User: The target is XTP/dITP diphosphatase from Candidatus Altarchaeota.

Target sequence: MELKFATSNPHKVSEANQVGRKYGIEFVQLEQDYPEIRDEDVRMVARAGAAYVFNIIREPVIVEDTGLFIEGLGGFPGSYSAFVFNKIENQGILGLMQGAGDRKAEFISAIGYCDIDGVQIFDGAVRGSIGTEITGTAGFGYDSIFIPDGHEKTFGENPKLKAEVSHRMKAFDKFCKFIAECWD

Starting minibinder: DKKEESIKQFSKLLRVIRKIPDLEMKKALLEIFMKLVKRYPGNEKFDELLEIAEEILEEVEEEMNQ

Modelled complex:
């Protein structure tokens, strides 16, 4: 069974399909742009995006928005994570954190699903910390500076760990369970 | 040297924000930027960055009220 995933990031689709295969769901990338609303809450951004794309394609669709929330930066970059990464990258974040003190961080992923009945939100989170240097080359985005709680290596150093505990995997597991129950 | 790197990255972030064409996004990121810079009170370089951000915010607010 196929479901459209509106994103320009093929890594997100690959990660979604790691979960979806367990439920007989295949996520197909749809490169459909949608406006990002002004909200610090990734769930609200995902809600608006899902509704927008559904109104264009008139088919069931998901979007996903992810934020990295760093305590020592007052939650920055938060829902602006992709924009900030594209402009300043991991080195930029580490520079902003010089003298910040609190390195605690949380990744939050929010899936917006929209069909004829409206929008539903599914989310997942993983707590961790920001490392002091860029380590590892696996994954994408902030993976090379994020160390999940209970572990010593970044997601960039340990892609198998990311596959087990990541915010996105948790969000997709919730969504896929919901869809499997609805399409019985 | 680490302080210099931090000032460098904050300066870069402000330049990125200044170029944002969407006024609502620009305002949101400026407000966040100003909160971050205020965590370094009494530093001449960070005080300069804060002043510039305040000026840009005033310009953005004027444009939004047109």
């Amino acid at each position: 069974m196929e479901l459209k995933f509106a994103t320009s990031n093929p890594h997100k689709v690959s990660e979604a399909n790691q979960v979806g295969r367990k439920y007989g769901i295949e996520f197909v990338q749809l490169e459909q742009d949608y406006p990002e609303i002004r909200d610090e809450d990734v769930r609200m951004v995902a809600r608006a995006g899902a509704a927008y794309v559904f109104n264009i394609i008139r088919e069931p669709v998901i979007v996903e928005d992810t934020g990295l929330f760093i305590e020592g930066l007052g939650g920055f970059p938060g829902s602006y994570s992709a924009f900030v990464f594209n402009k300043i990258e991991n080195q930029g974040i580490l520079g902003l954190m010089q003298g910040a003190g609190d390195r605690k961080a949380e990744f939050i992923s929010a899936i917006g699903y929209c069909d004829i009945d409206g929008v539903q939100i599914f989310d997942g989170a993983v707590r961790g910390s920001i490392g002091t240097e860029i380590t590892g080359t696996a994954g994408f985005g902030y993976d090379s500076i994020f160390i999940p709680d209970g572990h010593e290596k970044t997601f960039g150093e340990n892609p198998k760990l990311k596959a087990e505990v990541s915010h996105r995997m948790k969000a997709f597991d919730k969504f896929c369970k919901f869809i499997a129950e609805c399409w019985d | 040297d680490k302080k210099e790197e931090s000032i460098k990255q904050f300066s870069k972030l402000l330049r990125v924000i200044r170029k944002i064409p969407d006024l609502e996004m620009k305002k949101a990121l400026l407000e966040i930027f100003m909160k971050l810079v205020k965590r370094y009170p009494g530093n001449e370089k960070f005080d300069e960055l804060l002043e510039i951000a305040e000026e840009i915010l005033e310009e953005v607010e004027e444009e939004m009220n047109q």

All structures and binding outcomes here are computed predictions, and none has been measured.

What's the verdict on K2L/A28N/L36Y/Y40R?

Expert: Unfavourable, with far weaker predicted binding. In the starting design, our reference, helix 2's L36 rests on target L73 and F76, and loop residue Y40 hydrogen-bonds to the target's Q98 backbone. K2 touches target Q98, and A28 grazes target Y80. The mutant has no reliable placement, so no single swap can be blamed.

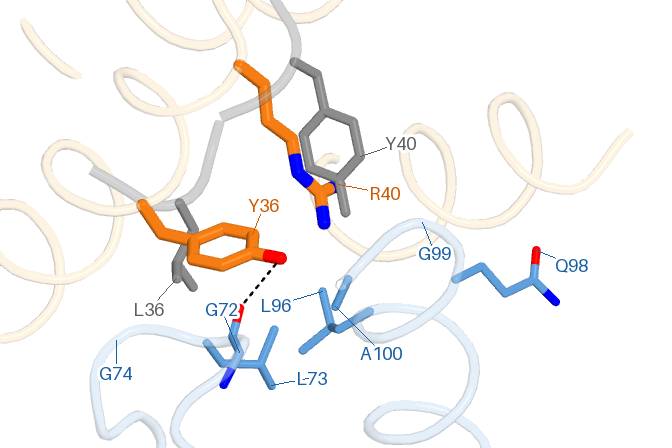
L36Y and Y40R near target L73 and Q98, with old side chains gray, new ones orange and target residues blue. These views use one predicted model apiece and draw its polar contacts as dashes; only those that persist from model to model count as bonds in the text.

User: Does I20S/L36Y compromise recognition of the target?

Expert: Yes, predicted recognition suffers severely, leaving no trustworthy pose. Loop residue I20 normally covers target F83. Serine offers little hydrophobic surface there, while tyrosine may crowd the space at 36.

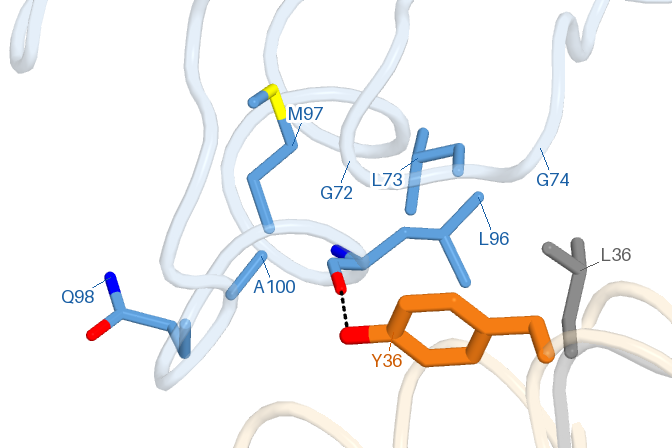
L36Y near target G72, L73 and L96.

User: Is S6K/Q9W/V16I/M25L a downgrade from the reference?

Expert: Yes, a large predicted downgrade. On helix 1, S6 hydrogen-bonds to the target's G95 backbone, Q9 lies over target G92, G95 and L96, and V16 meets target F83 and K87. Helix 2's M25 contacts target R38, Y80 and F83. The mutant's pose is too uncertain to show which swap matters.

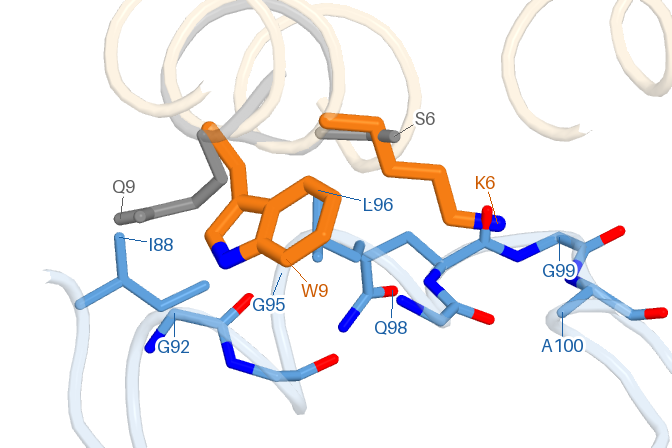
Q9W and S6K, overlaid on the reference pose, near target G92, G95 and Q98.

User: How does Q9H/I32E/L36I/Y40W fare?

Expert: Predicted binding is much weaker, with no dependable pose. I32E puts a charge where helix 2 meets target F76 and Y80, which is plausibly costly, but the other swaps also alter contact residues.

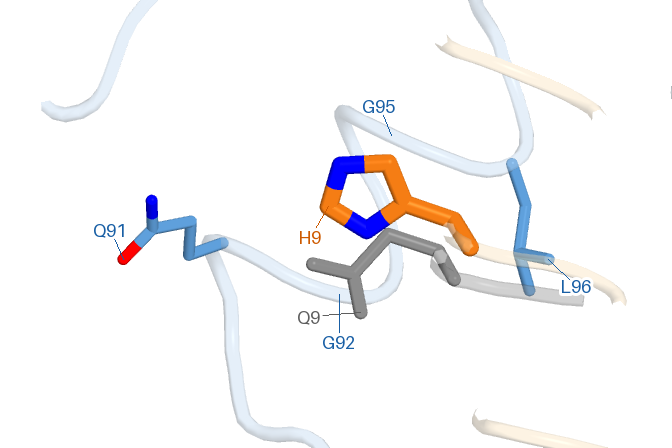
Q9H near target G92, G95 and L96.

User: Does L13Q/Y40A hurt recognition?

Expert: Yes, badly, and the model cannot place the binder confidently. Helix 1's L13 sits against target F76 and L96, a greasy patch that probably suits leucine better than polar glutamine. Y40A also removes a hydrogen-bonding side chain.

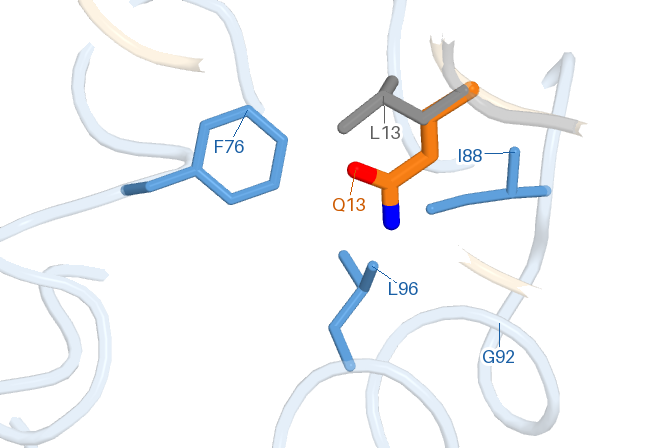
L13Q, overlaid on the reference pose, near target F76 and L96.

User: Should E24W/R39Q count as a downgrade?

Expert: Yes, a predicted downgrade. On helix 2, R39 hydrogen-bonds to the target's G72 backbone and leans on target L73, whereas the shorter Q39 only brushes G72. W24 grazes target R38, where E24 has no steady contact. Binder Y40 gains a hydrogen bond to the target's G99 backbone, apparently too little to compensate.

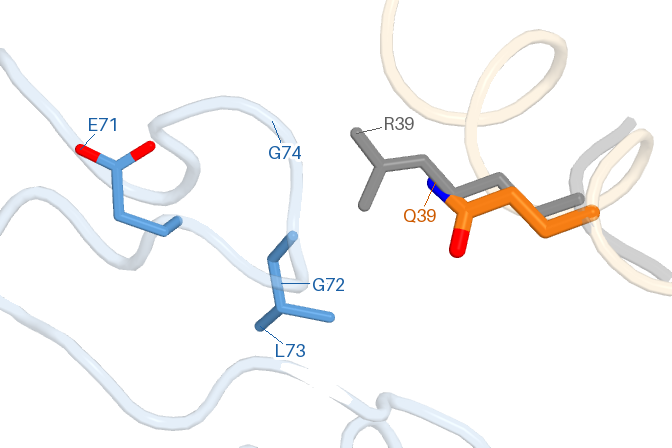
R39Q near target G72 and L73.

User: What's the verdict on K12D/R39I?

Expert: Strongly unfavourable for predicted binding. Helix 1's K12 lies against target I88, a contact the short aspartate loses. I39 cannot donate arginine's hydrogen bond and only skims the target. Both losses probably matter, despite new bonds from binder Y40 to the backbone of target L96 and G99.

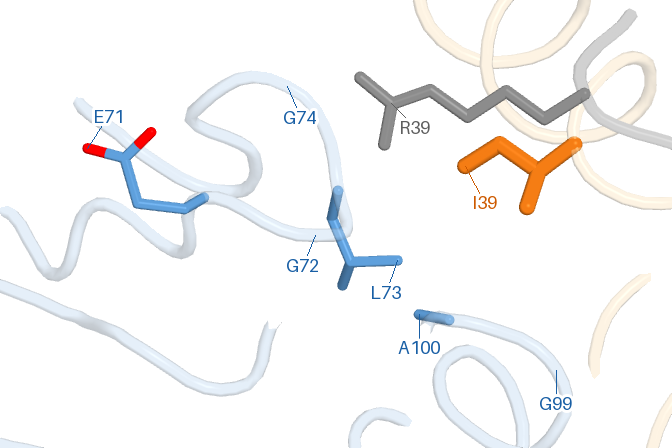
R39I near target G72, L73 and G99.

User: Does K8E/F10Y/E24P/A28G compromise recognition?

Expert: No, predicted recognition is about the same, and the reference stays. Helix 1's Y10 keeps F10's contact with target L96, suggesting either ring serves. Position 8 has no steady contact either way, P24 and G28 only graze the target, and binder Q9 slips off target G92.

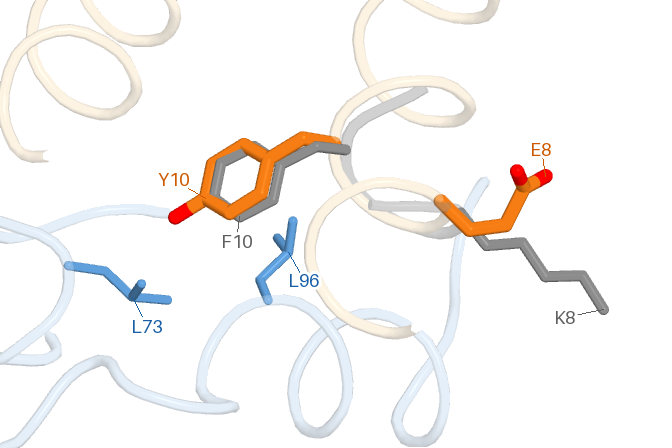
F10Y and K8E, with target L73 and L96.

User: Is K2N/F10V/D22K/L29Y a step down?

Expert: Yes, a steep predicted drop, without a reliable pose. Loop residue D22 forms a salt bridge with target R38, which lysine would probably repel. Tyrosine may also crowd helix 2's L29 site against target Y80 and F83, though four simultaneous swaps obscure the cause.

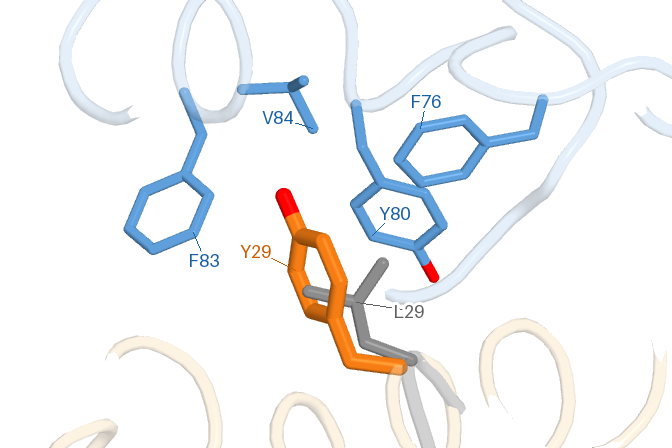
L29Y, overlaid on the reference pose, near target F76, Y80 and F83.

User: What about S6P/F10E/E24Q/L36A?

Expert: Unfavourable, with far weaker predicted binding and an unresolved pose. Proline could distort helix 1, glutamate brings charge to target L96, and alanine leaves less to cover target L73 and F76.

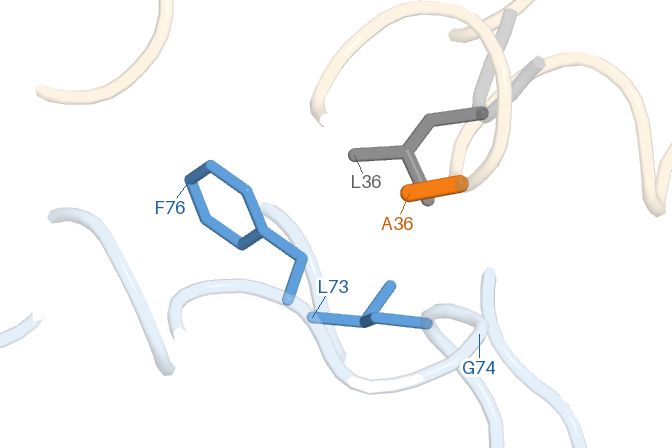
L36A near target L73 and F76.

User: Does L13V/V16A/M25F/L36F impair recognition?

Expert: Yes, predicted recognition falls sharply, and no convincing pose emerges. All four contact positions stay hydrophobic, but two shrink and two become aromatic. That suggests shape matters as well as greasiness.

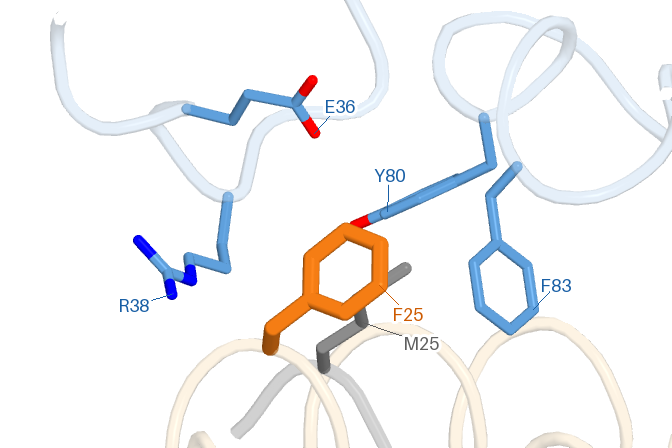
M25F near target R38, Y80 and F83.

User: Would S6N/Q9S/E24K/L29F be a downgrade?

Expert: Yes, a large one in the prediction, with the placement uncertain. Serine at 9 offers less surface, K24 brings positive charge near target R38, and F29 adds bulk against target Y80 and F83. Any of these could contribute.

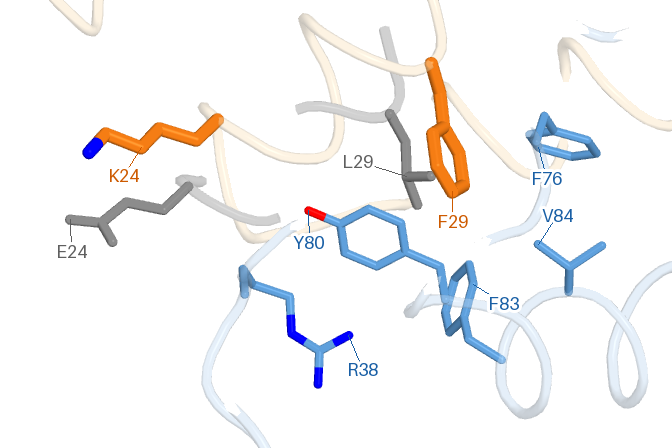
L29F and E24K near target R38, Y80 and F83.

User: What's the verdict on E5R/I20V/E24Y/L36Q?

Expert: Predicted binding is far weaker, with no credible pose. Valine shortens the side chain covering target F83, and glutamine makes the contact with target L73 and F76 polar. Every mutant replacing L36 so far fares badly, although always alongside other swaps.

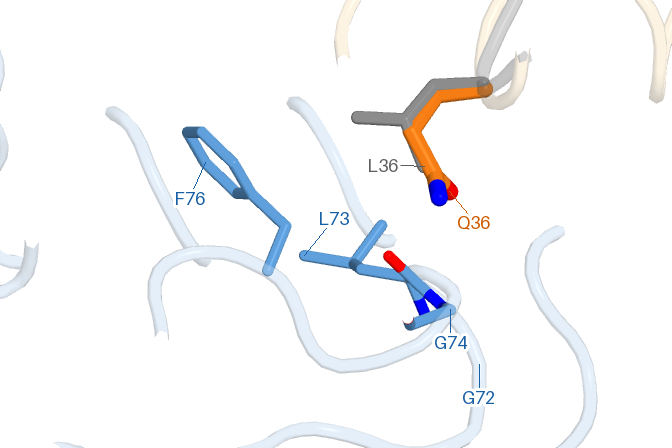
L36Q, overlaid on the reference pose, near target L73 and F76.

User: Does Q9W/I32Q compromise recognition?

Expert: No, predicted recognition improves, and this becomes the reference. W9 keeps Q9's contacts with target G92, G95 and L96 and adds target I88 and Q91. Glycines leave a helix surface open, which plausibly suits a broad, flat ring. Q32 only brushes target F76 and Y80, where I32 fits snugly. Tryptophan is thus the likelier contributor, though it is not isolated and also appears in the unfavourable S6K/Q9W/V16I/M25L.

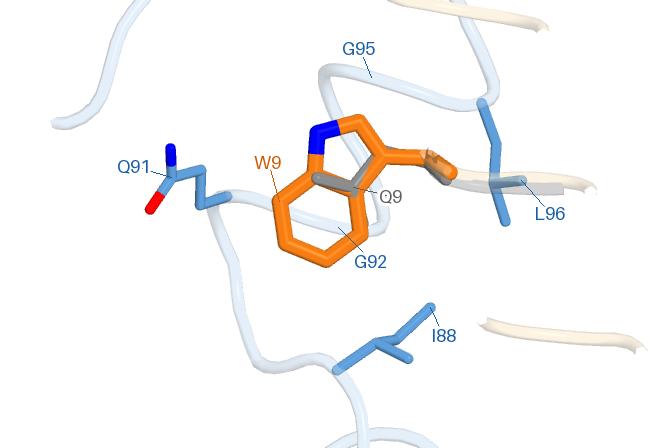
Q9W near target I88, Q91, G92, G95 and L96.

User: Is K2E/E24D/Q32H/Y40I a downgrade from this reference?

Expert: No, a predicted lateral move, so it is not kept. H32 gains a hydrogen bond to target E40 and closer contact with target F76. E2 and D24 settle against target Q98 and R38, respectively, while I40 loses Y40's light contacts. The added contacts bring no clear net gain.

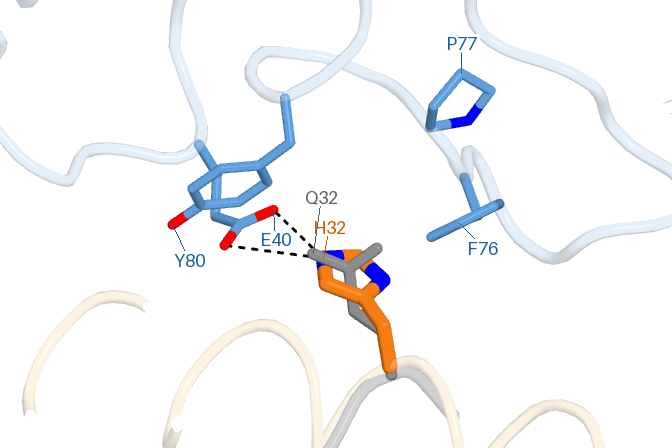
Q32H near target E40, F76 and Y80.

User: What's the verdict on M25L/K35R?

Expert: Neutral. Predicted binding is essentially unchanged, and the reference stays. L25 keeps methionine's contacts with target R38, Y80 and F83. On helix 2, R35 forms a salt bridge with target E40 that K35 lacks. Binder S6 and Q32 gain hydrogen bonds, but binder K12 leaves target I88.

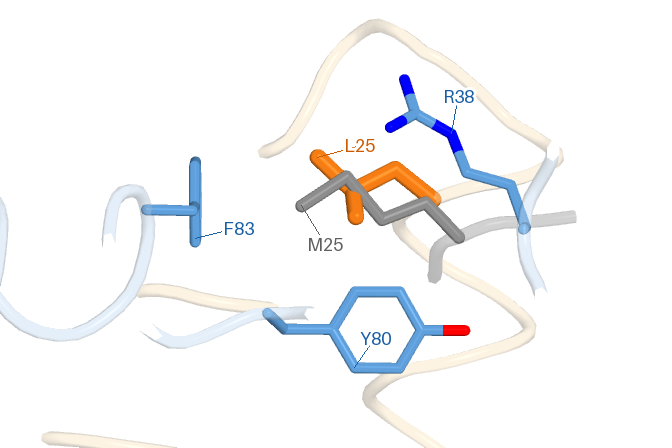
M25L near target R38, Y80 and F83.

User: Does K2P/E5T/S6M/I56L compromise recognition?

Expert: No, predicted recognition improves, making this the reference. M6 rests on target Q98, which S6 only grazes in the previous reference, perhaps because methionine reaches further. Binder E24 also settles against target R38. T5 and P2 keep their predecessors' contacts with Q98, and position 56, on helix 3, has no steady target contact. No swap can be credited alone.

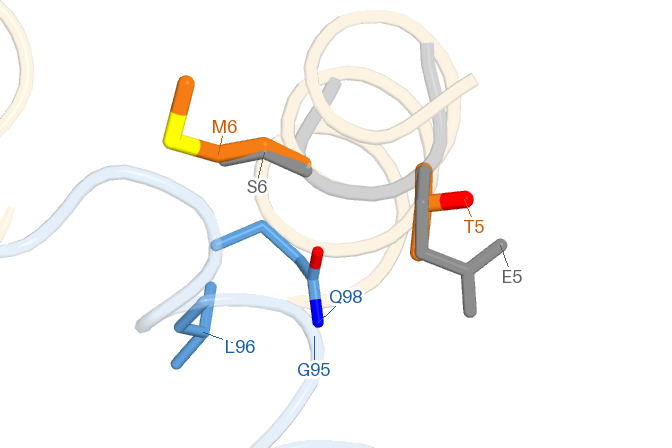
S6M and E5T near target G95, L96 and Q98.

User: Is P2V/D22V/A28L/Y40Q a downgrade?

Expert: Yes, a large predicted downgrade. V22 loses the salt bridge to target R38, and Q40 loses a faint contact with target G99. V2 presses closer to target Q98. L28 reaches target R38 as well as Y80, but binder E24 loses R38 and binder L29 loses target F76. The missing charge pair and crowding at 28 are both plausible causes.

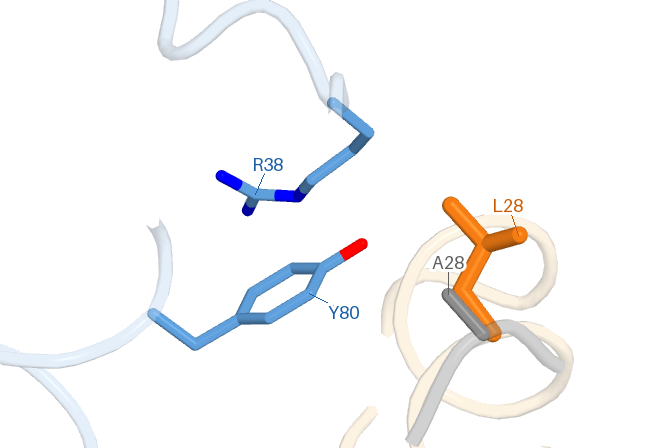
A28L near target R38 and Y80.

User: Which design comes out best, and what does this target want?

Expert: The best carries K2P/E5T/S6M/Q9W/I32Q/I56L. It is predicted to bind far better than the start, with a confidently modelled interface.

Final sequence: DPKETMIKWFSKLLRVIRKIPDLEMKKALLEQFMKLVKRYPGNEKFDELLEIAEELLEEVEEEMNQ

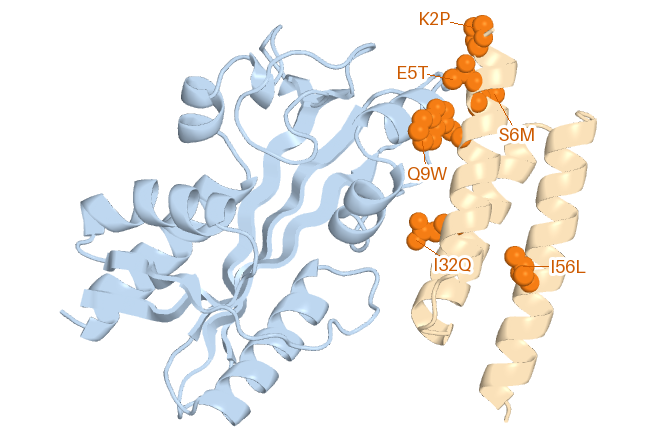
The final complex, with the target pale blue, the binder pale orange and side chains that differ from the start as orange spheres.

The predictions favor a closely fitted hydrophobic face. Binder L13, V16, I20, M25, L29 and L36 cover the patch formed by target L73, F76, Y80, F83 and L96. They also favor tryptophan at 9 over target G92 and G95, an aromatic ring at 10, and methionine at 6 beside target Q98. At the edges, they favor acidic D22 facing target R38, K12 lying along target I88, and R39 bonding to the target's G72 backbone.

Leucine appears acceptable at 25, and positions 24, 32 and 40 tolerate some variety. The changes to avoid are polar or smaller residues in the hydrophobic patch, aromatic rings at 29 or 36, and loss of D22 or R39. These preferences are inferred from combined swaps, so each remains tentative.